Scientist: What surface of the target does the binder cover?

Colleague: A mostly helical patch on the dihydrolipoyllysine-residue acetyltransferase component of a bacterial pyruvate dehydrogenase complex. It includes the chain's C-terminal end and mixes hydrophobic side chains with charged ones. All structures and outcomes here are computed predictions, untested by experiment.

Scientist: The target sequence is MDFAKFGPIETKPLSRIQKISGANLSRNWVMIPHVTFNDECDITELEDFRKTVGKEWEKSGLKISPLAFIIKAAAEALKAFPTFNSSLDGDNLVLKQYYHIGFAADTPNGLVVPVIKDADKKGLRQIAQELTDLSKLAREGKLKPTDMQGATFTISSLGGIGGTSFTPIVNAPEVAILGVCKSQIKPVWNGKEFAPRLMCPLSLSFDHRVIDGAAAARFTVHLGKLLSDVRRLIL

The starting binder, a nanobody numbered sequentially along its chain, is EVQLVESGGGLVQAGGSLRLSCVASGIKDPLEVLAWYRQPPGNERDWVATIVLSYKLYADSVKGRFTVSRDNAKNTLYLQMNSLEPEDTATYYCWDKDRSIWGQGTLVTVSS

Structure prediction before any mutation:
């Protein structure tokens, strides 16, 4: 296609990461029968906790983002729903008994997915520290290949940008990926009145060969309950 | 080595109040996450309250009646128990989450 026929153009070469990522994304989109389940959860109490504890941890140099809580909650939800922590391998379903949570990070050279390993065995402070460290390494282009390998489940957060939902592409050989959009204060009926609640949109894409819609709904609702009750994440 | 010692337990009538203390000794690093648990006679240990730095969390059964607090200068965790009920009868334990250390417990008996 000669685009210059239609107006002025500029040509920019794709980065090596963009070329590899594009090929992988195209294969995953075509080969995996994707379905996305959308829901939202009440994170009003979680945000209050994060702000209160975050101010105190900031004095020791640690900032805590909402993503740290979502990673902790995902690790716990995967224990309750083992199929979401699996991969297809030919005619076999490989149920993984380790919980390594990948998180998508934009870098100048493209999208990378650093991995917090053994997220189920780590406390919130440790997850927050590792998230910060891996994000810095990602921005600096200093991630080792092993930092980006072995995820059992991936989270793609757009909470700092916007949106109400999206359809994230499953990162094969995983079977599901959680998308997180911008939280907003909404009026929520509590049986008596409308109260202001901070609602966090969740978008779960999954491989329908492995996971059906009812299972995806139950997983997403359970994850939302974990995020809605700080006691379940801290205890 | 860090040690936790509870005190302030005793016999109290229903509707009464009691304040438990947990003193931490042997501290090298700050105590961030401290909790109270209780074990009713013949039952498992139940979570009561947790304090994360200054943020307070309560079990539904005690919310509104119990208050957890801390005094960092004295390395002491407190549990103020109001409107006590016979169901609150238990041995109360202090717990340091980061070090997985329990105190020896203090008995609270609430009479009808």
């Amino acid at each position: 296609m000669d685009f210059a026929k239609f107006g002025p153009i500029e040509t920019k070469p794709l980065s090596r990461i963009q070329k590899i990522s594009g090929a992988n994304l195209s294969r995953n989109w075509v080969m995996i029968p994707h379905v996305t389940f959308n829901d939202e959860c009440d994170i009003t109490e979680l945000e209050d906790f994060r702000k209160t504890v975050g101010k105190e941890w900031e004095k020791s140099g640690l900032k805590i983002s909402p993503l740290a809580f979502i990673i902790k909650a995902a690790a716990e939800a995967l224990k309750a729903f083992p199929t979401f922590n699996s991969s297809l391998d030919g005619d076999n379903l490989v149920l993984k008994q380790y919980y390594h949570i990948g998180f998508a990070a934009d870098t100048p050279n493209g999208l990378v997915v650093p991995v917090i390993k053994d997220a189920d065995k780590k406390g919130l402070r440790q997850i927050a520290q590792e998230l910060t460290d891996l994000s810095k390494l990602a921005r600096e282009g200093k991630l080792k290949p092993t930092d980006m390998q072995g995820a059992t489940f991936t989270i793609s957060s757009l909470g700092g940008i916007g949106g109400t939902s999206f359809t994230p592409i499953v990162n094969a050989p995983e079977v599901a990926i959680l998308g997180v959009c911008k939280s907003q204060i909404k009026p929520v009926w509590n049986g008596k009145e409308f109260a202001p609640r901070l609602m966090c949109p969740l978008s779960l894409s999954f491989d329908h060969r492995v996971i059906d819609g009812a299972a995806a709904a139950r997983f997403t609702v359970h994850l939302g309950k974990l995020l809605s009750d700080v006691r379940r994440l801290i205890l | 080595e860090v040690q936790l010692v509870e005190s302030g337990g005793g016999l109290v009538q229903a509707g009464g109040s009691l304040r438990l203390s947990c003193v931490a000794s042997g501290i090298k690093d700050p105590l961030e996450v401290l909790a109270w648990y209780r074990q009713p006679p013949g039952n498992e240990r139940d979570w009561v309250a947790t304090i994360v730095l200054s943020y307070k969390l309560y079990a539904d059964s005690v919310k509104g009646r119990f208050t957890v607090s801390r005094d960092n200068a004295k390395n002491t965790l407190y549990l103020q128990m109001n409107s006590l009920e016979p169901e609150d009868t238990a041995t109360y334990y202090c717990w340091d989450k980061d070090r997985s250390i329990w105190g020896q417990g203090t008995l609270v008996t609430v009479s009808s």

How do they fit together?

Colleague: The binder's CDR2 lies across the target's helix from Asp48 to Trp57 and reaches its Val230, Arg231 and Ile234. From the framework, Trp47 rests on the target's Arg231 and Leu235, and Asp60 forms a salt bridge with that arginine. CDR1 and CDR3 add polar contacts. Each candidate is made from and compared with the template, the best design so far.

Scientist: What happens with Leu53→Met, Leu57→Ile and Ala59→Leu in the binder's CDR2?

Colleague: The predicted effect is strongly negative. In the template, Leu53 lies against the target's Glu56 and Trp57, Leu57 against its Val230, Arg231 and Ile234, and Ala59 grazes its Arg231. The candidate has no reliable placement, so its contacts are unknown and no single change can be blamed.

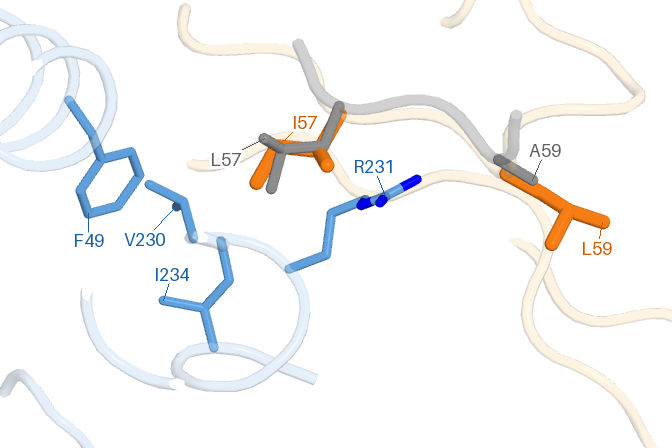
Leu57→Ile and Ala59→Leu near the target's Phe49, Val230, Arg231 and Ile234, with old side chains gray, new ones orange and target residues blue. Here and below, any dashes link polar atoms that lie close in one sampled model; the discussion ignores those that don't recur across predictions.

Scientist: And Thr50→Trp with Tyr55→Leu, also in CDR2?

Colleague: That candidate comes out far behind in the prediction. Tyr55 hydrogen-bonds to the target's Asp48 and lies along its Phe49 and Thr52, while Thr50 just brushes its Leu235. Leucine cannot make that hydrogen bond, and tryptophan may be too bulky, but without a dependable pose both explanations are guesses.

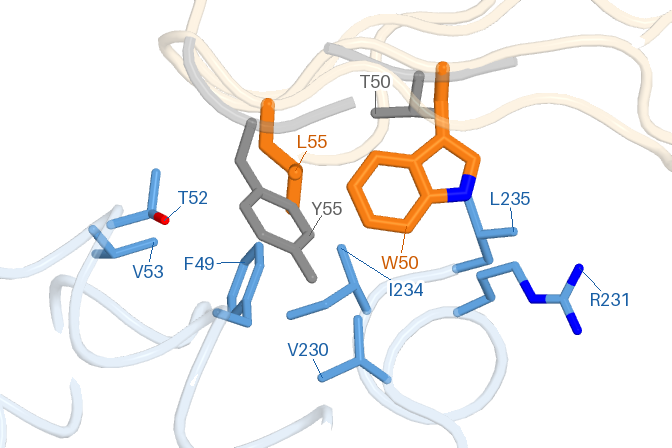
Tyr55→Leu and Thr50→Trp with target residues including Phe49, Thr52, Ile234 and Leu235.

Scientist: What about Ser100→Asn in CDR3?

Colleague: The predicted effect is neutral. Neither side chain keeps up a contact with the target, and the template stays as it is.

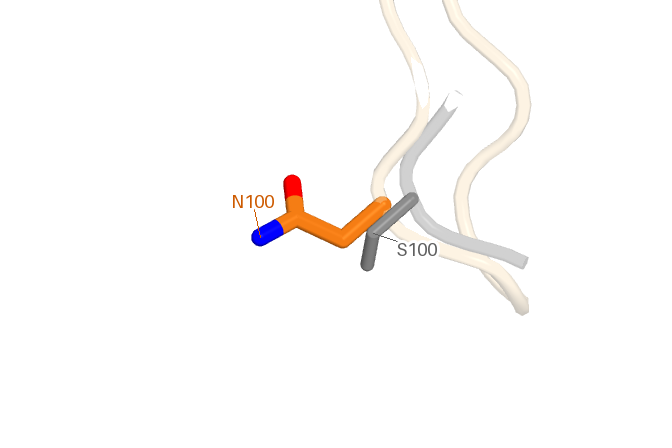
Ser100→Asn, with no target residue near enough to draw.

Scientist: Suppose the binder takes Glu32→Tyr, Thr50→Tyr and Lys97→Val.

Colleague: It is expected to be a much weaker binder. Glu32 in CDR1 hydrogen-bonds to the target's Trp57 and pairs with its Arg125, while Lys97 in CDR3 hydrogen-bonds to the backbone of its Ile234. The changes remove both charges and put a large ring beside the target's Leu235. Any of that could matter, as the candidate settles into no clear pose.

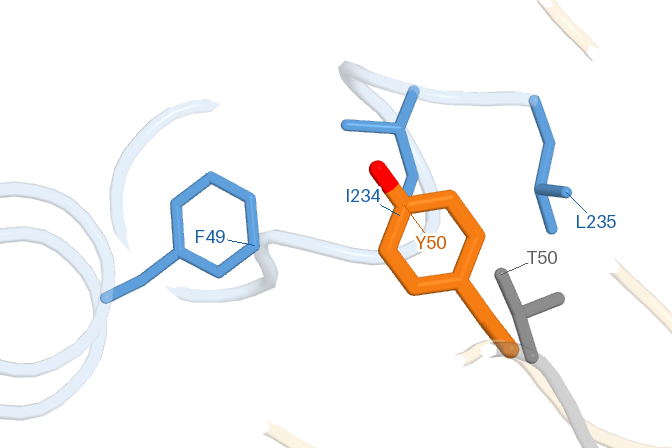
Thr50→Tyr beside the target's Phe49, Ile234 and Leu235.

Scientist: How does Lys56→Pro in CDR2 fare?

Colleague: It comes out ahead in the prediction and becomes the template. Neither residue has a lasting target contact, but the binder's Thr50 now sits properly against the target's Leu235. Proline restricts the backbone, so it may hold CDR2 in a shape that suits this surface.

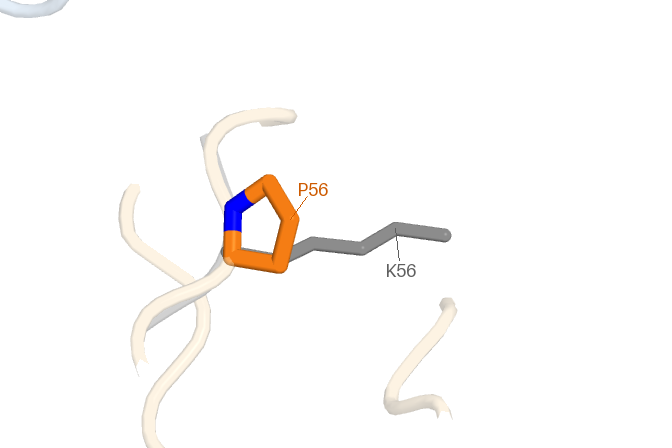
Lys56→Pro, with no target residue within drawing distance.

Scientist: What do Val33→Ile in CDR1 and Lys97→Gln and Asp98→Glu in CDR3 do together?

Colleague: The candidate is about level in the prediction, so none is kept. Binder positions 33 and 98 have no stable target contact before or after. Glutamine preserves the lysine's hydrogen bond to the backbone of the target's Ile234, which suggests that a donor can serve there without a charge.

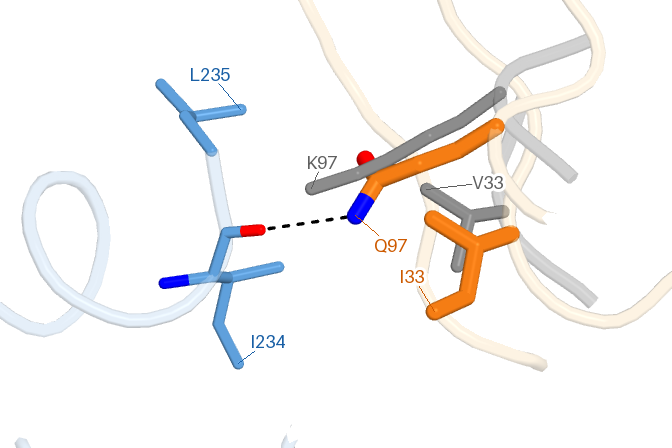
Lys97→Gln and Val33→Ile near the target's Ile234 and Leu235.

Scientist: And Leu57→Phe by itself?

Colleague: The predicted effect is negative. In this template, the binder's Leu57 rests on the target's Arg231 and Ile234. Phenylalanine keeps Arg231 and reaches Phe49 and Val230, but leaves Ile234. The flat, rigid ring presumably fits less well than leucine, even though it finds new neighbours.

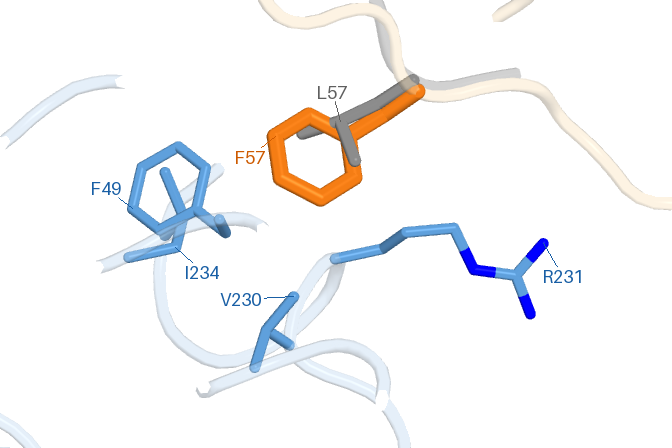
Leu57→Phe among the target's Phe49, Val230, Arg231 and Ile234.

Scientist: What comes of Glu32→Ile, Leu53→Asn and Leu57→Ile?

Colleague: A much weaker binder is expected. Isoleucine cannot replace Glu32's salt bridge to the target's Arg125, and asparagine puts a polar group where Leu53 meets the target's Glu56 and Trp57. Ile57 branches closer to the backbone than leucine, which could alter the fit against the target's Arg231 and Ile234. No trustworthy pose emerges to separate these possibilities.

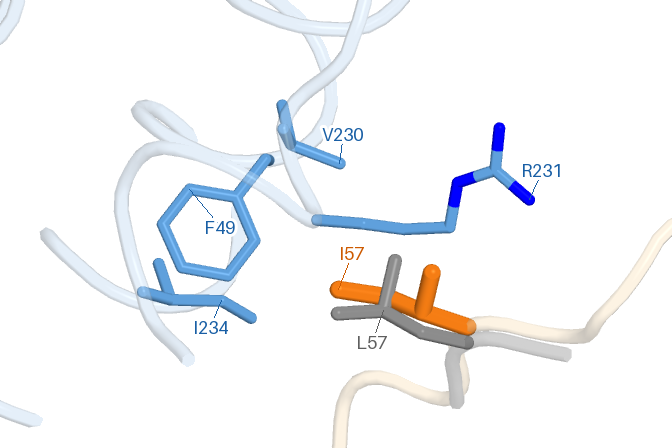
Leu57→Ile with the target's Phe49, Val230, Arg231 and Ile234.

Scientist: What does Asp98→Glu do alone?

Colleague: It makes essentially no predicted difference and is not kept. The side chain is longer and has the same charge, but like the aspartate it finds no regular partner on the target.

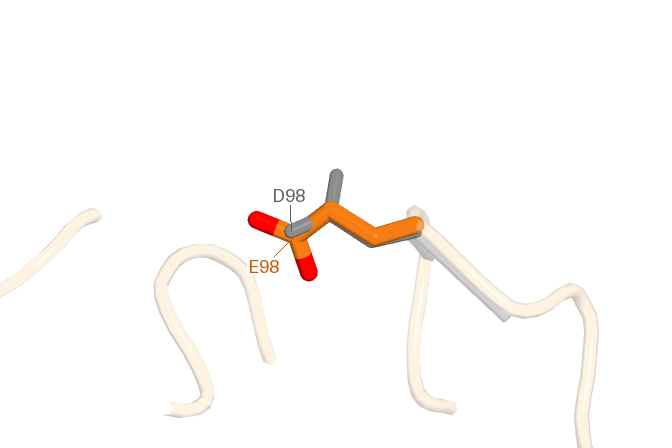
Asp98→Glu, with no target residue close enough to show.

Scientist: How about Leu57→Tyr?

Colleague: This one falls far behind in the prediction. Leucine's fit against the target's Arg231 and Ile234 gives way to no dependable pose at all. Since phenylalanine also loses, a ring seems ill suited here, and the added hydroxyl may worsen crowding or be buried without a partner.

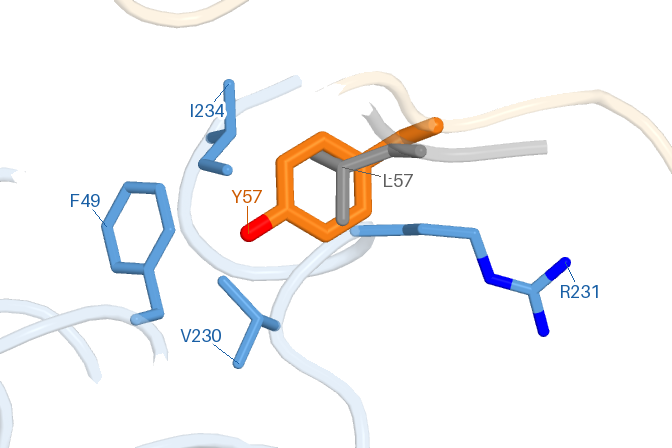
Leu57→Tyr next to the target's Phe49, Val230, Arg231 and Ile234.

Scientist: And Ser54→His with Leu57→Gln?

Colleague: The predicted effect is large and negative. The binder's small Ser54 hydrogen-bonds to the target's Glu56, and histidine may not fit the same geometry. Glutamine brings an amide to where leucine meets the hydrophobic Ile234 of the target. The candidate's placement is too uncertain to say which matters more.

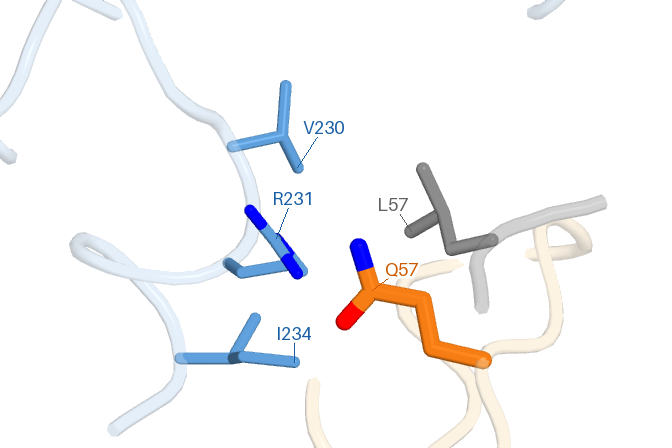
Leu57→Gln near the target's Val230, Arg231 and Ile234.

Scientist: What about Tyr55→Ile and Tyr58→Thr in CDR2?

Colleague: Together they are expected to give a far weaker binder. Tyr55 now covers the target's Asp48, Phe49, Thr52 and Val53, and isoleucine offers neither its broad ring nor its hydrogen bond to Asp48. Tyr58 bonds to the target's Arg231 through its backbone, which threonine could in principle also do. That points toward position 55, but there is no reliable pose to confirm it.

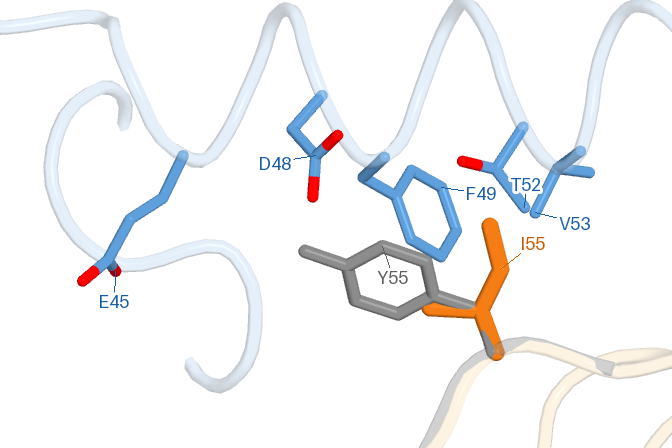
Tyr55→Ile, laid onto the template's pose, with the target's Glu45, Asp48, Phe49, Thr52 and Val53.

Scientist: Suppose Val33→Ile, Thr50→Leu and Asp98→Glu are combined.

Colleague: The predicted effect is positive, and all three enter the template. Where Thr50 meets only the target's Leu235, Leu50 lies against both Ile234 and Leu235, a good chemical match for those hydrophobic side chains. Ile33 grazes the target's Ile234, the binder's Leu57 gives up its contact with it, and Glu98 still has no steady partner. Leu50 is the likeliest contributor, since the other two appear in a neutral candidate, but it is not tested alone.

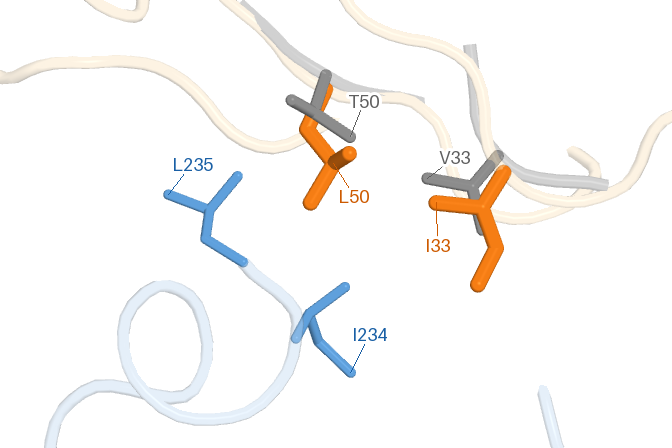
Thr50→Leu and Val33→Ile by the target's Ile234 and Leu235.

Scientist: What happens with Lys28→Thr in CDR1 and Leu53→Ala in CDR2?

Colleague: The candidate is expected to be a stronger binder, and it becomes the template. Binder position 28 stays clear of the target, while Ala53 still touches the target's Glu56 and Trp57. The binder's Ser54 gains a backbone hydrogen bond to that Glu56, and Glu98 takes over from Glu32 in the salt bridge with the target's Arg125. The smaller alanine may let the loop settle closer, though the two changes cannot be separated.

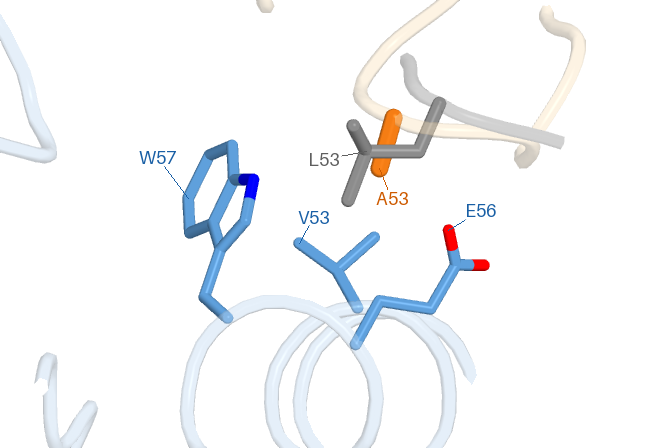
Leu53→Ala against the target's Val53, Glu56 and Trp57.

Scientist: And Glu32→Val, Tyr55→Trp and Glu98→Ser?

Colleague: They leave the candidate far behind in the prediction. Val32 loses the glutamate's contacts with the target's Trp57 and Arg125, and Ser98 loses the salt bridge. Trp55 keeps the hydrogen bond to the target's Asp48 but trades its Val53 for Val230. The binder shifts: its Leu31 reaches the target's Glu56 and Trp57, and Ile33 presses on Ile234. Meanwhile its Trp47 leaves the target's Leu235, and Val52 and Ala53 leave Trp57. The new contacts apparently do not make up for the lost ones.

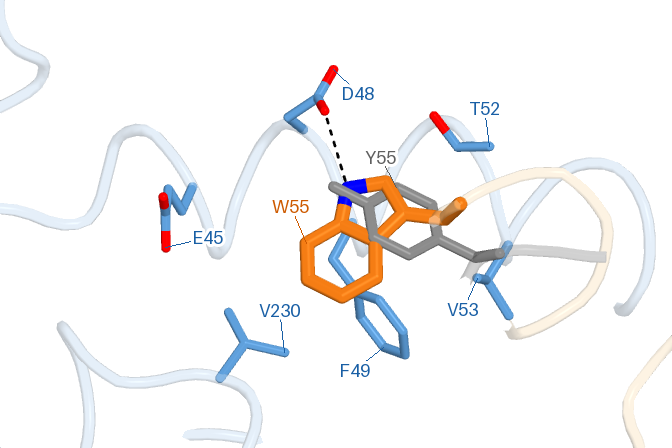
Tyr55→Trp with the target's Glu45, Asp48, Phe49, Thr52, Val53 and Val230.

Scientist: What about Glu32→Asp, Val52→Phe and Ser54→Tyr?

Colleague: Here the predicted effect is strongly negative. The shorter Asp32 keeps its charge but loses hold of the target's Trp57 and Arg125. Phe52 retains the target's Phe49 and Trp57 but swaps Val53 for Ile234, and Tyr54 leans on the target's Glu56 without serine's hydrogen bonds. The binder's Ala53, Tyr55 and Glu98 also lose contacts, although its Asp29 and Leu31 now reach the target's Arg125. Possibly the added rings disturb the close fit of CDR2.

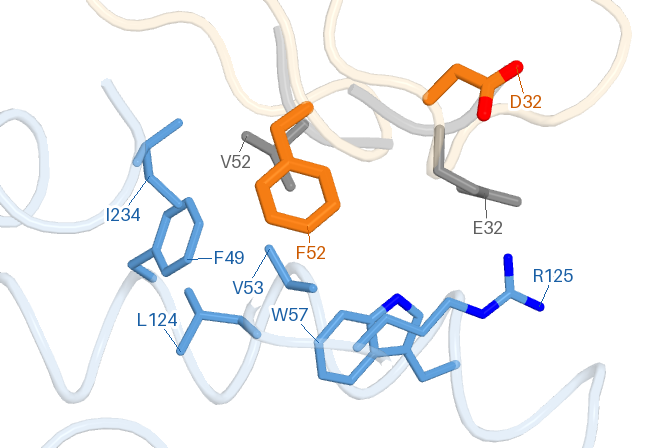
Val52→Phe and Glu32→Asp with target residues including Phe49, Val53, Trp57, Arg125 and Ile234.

Scientist: Which design is best overall?

Colleague: The template carrying Lys28→Thr, Val33→Ile, Thr50→Leu, Leu53→Ala, Lys56→Pro and Asp98→Glu. It comes out far ahead of the start in the prediction, with a confidently modelled interface. Its sequence is EVQLVESGGGLVQAGGSLRLSCVASGITDPLEILAWYRQPPGNERDWVALIVASYPLYADSVKGRFTVSRDNAKNTLYLQMNSLEPEDTATYYCWDKERSIWGQGTLVTVSS

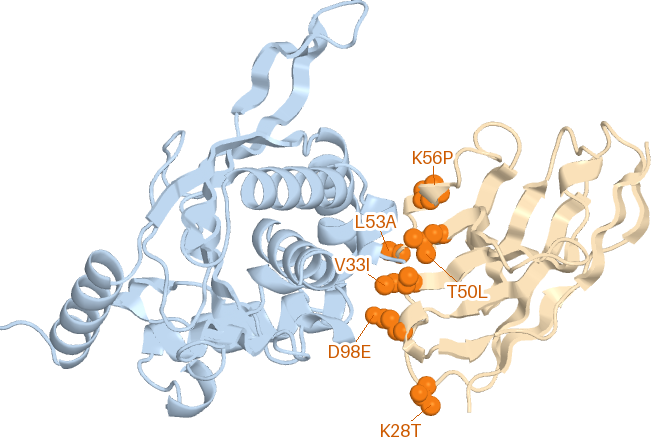
The whole final complex, with the target pale blue, the binder pale orange and side chains that differ from the start as orange spheres.

Scientist: So what does this target want from a binder?

Colleague: The predictions favor a closely fitting CDR2. Along the target's helix from Asp48 to Trp57, that means a compact Val52, a small Ala53, Ser54 bonding to Glu56, and Tyr55 supplying both a ring and a hydrogen bond to Asp48. Proline at binder position 56 helps, perhaps by shaping the loop.

At the target's C-terminal end, they favor leucines at binder positions 50 and 57, alongside Trp47. Asp60 and the backbone of Tyr58 engage the target's Arg231, and a donor at position 97 meets the target's backbone, at Leu235 in the final model. On the other flank, the binder's Glu32 and Ile33 meet the target's Trp57, while Glu98 pairs with its Arg125.

The clearest thing to avoid is an aromatic ring at binder position 57. Rings at 50, 52 or 54, and replacements for Glu32 or Tyr55, are also disfavored in the predictions, though that evidence comes only from candidates with several changes at once.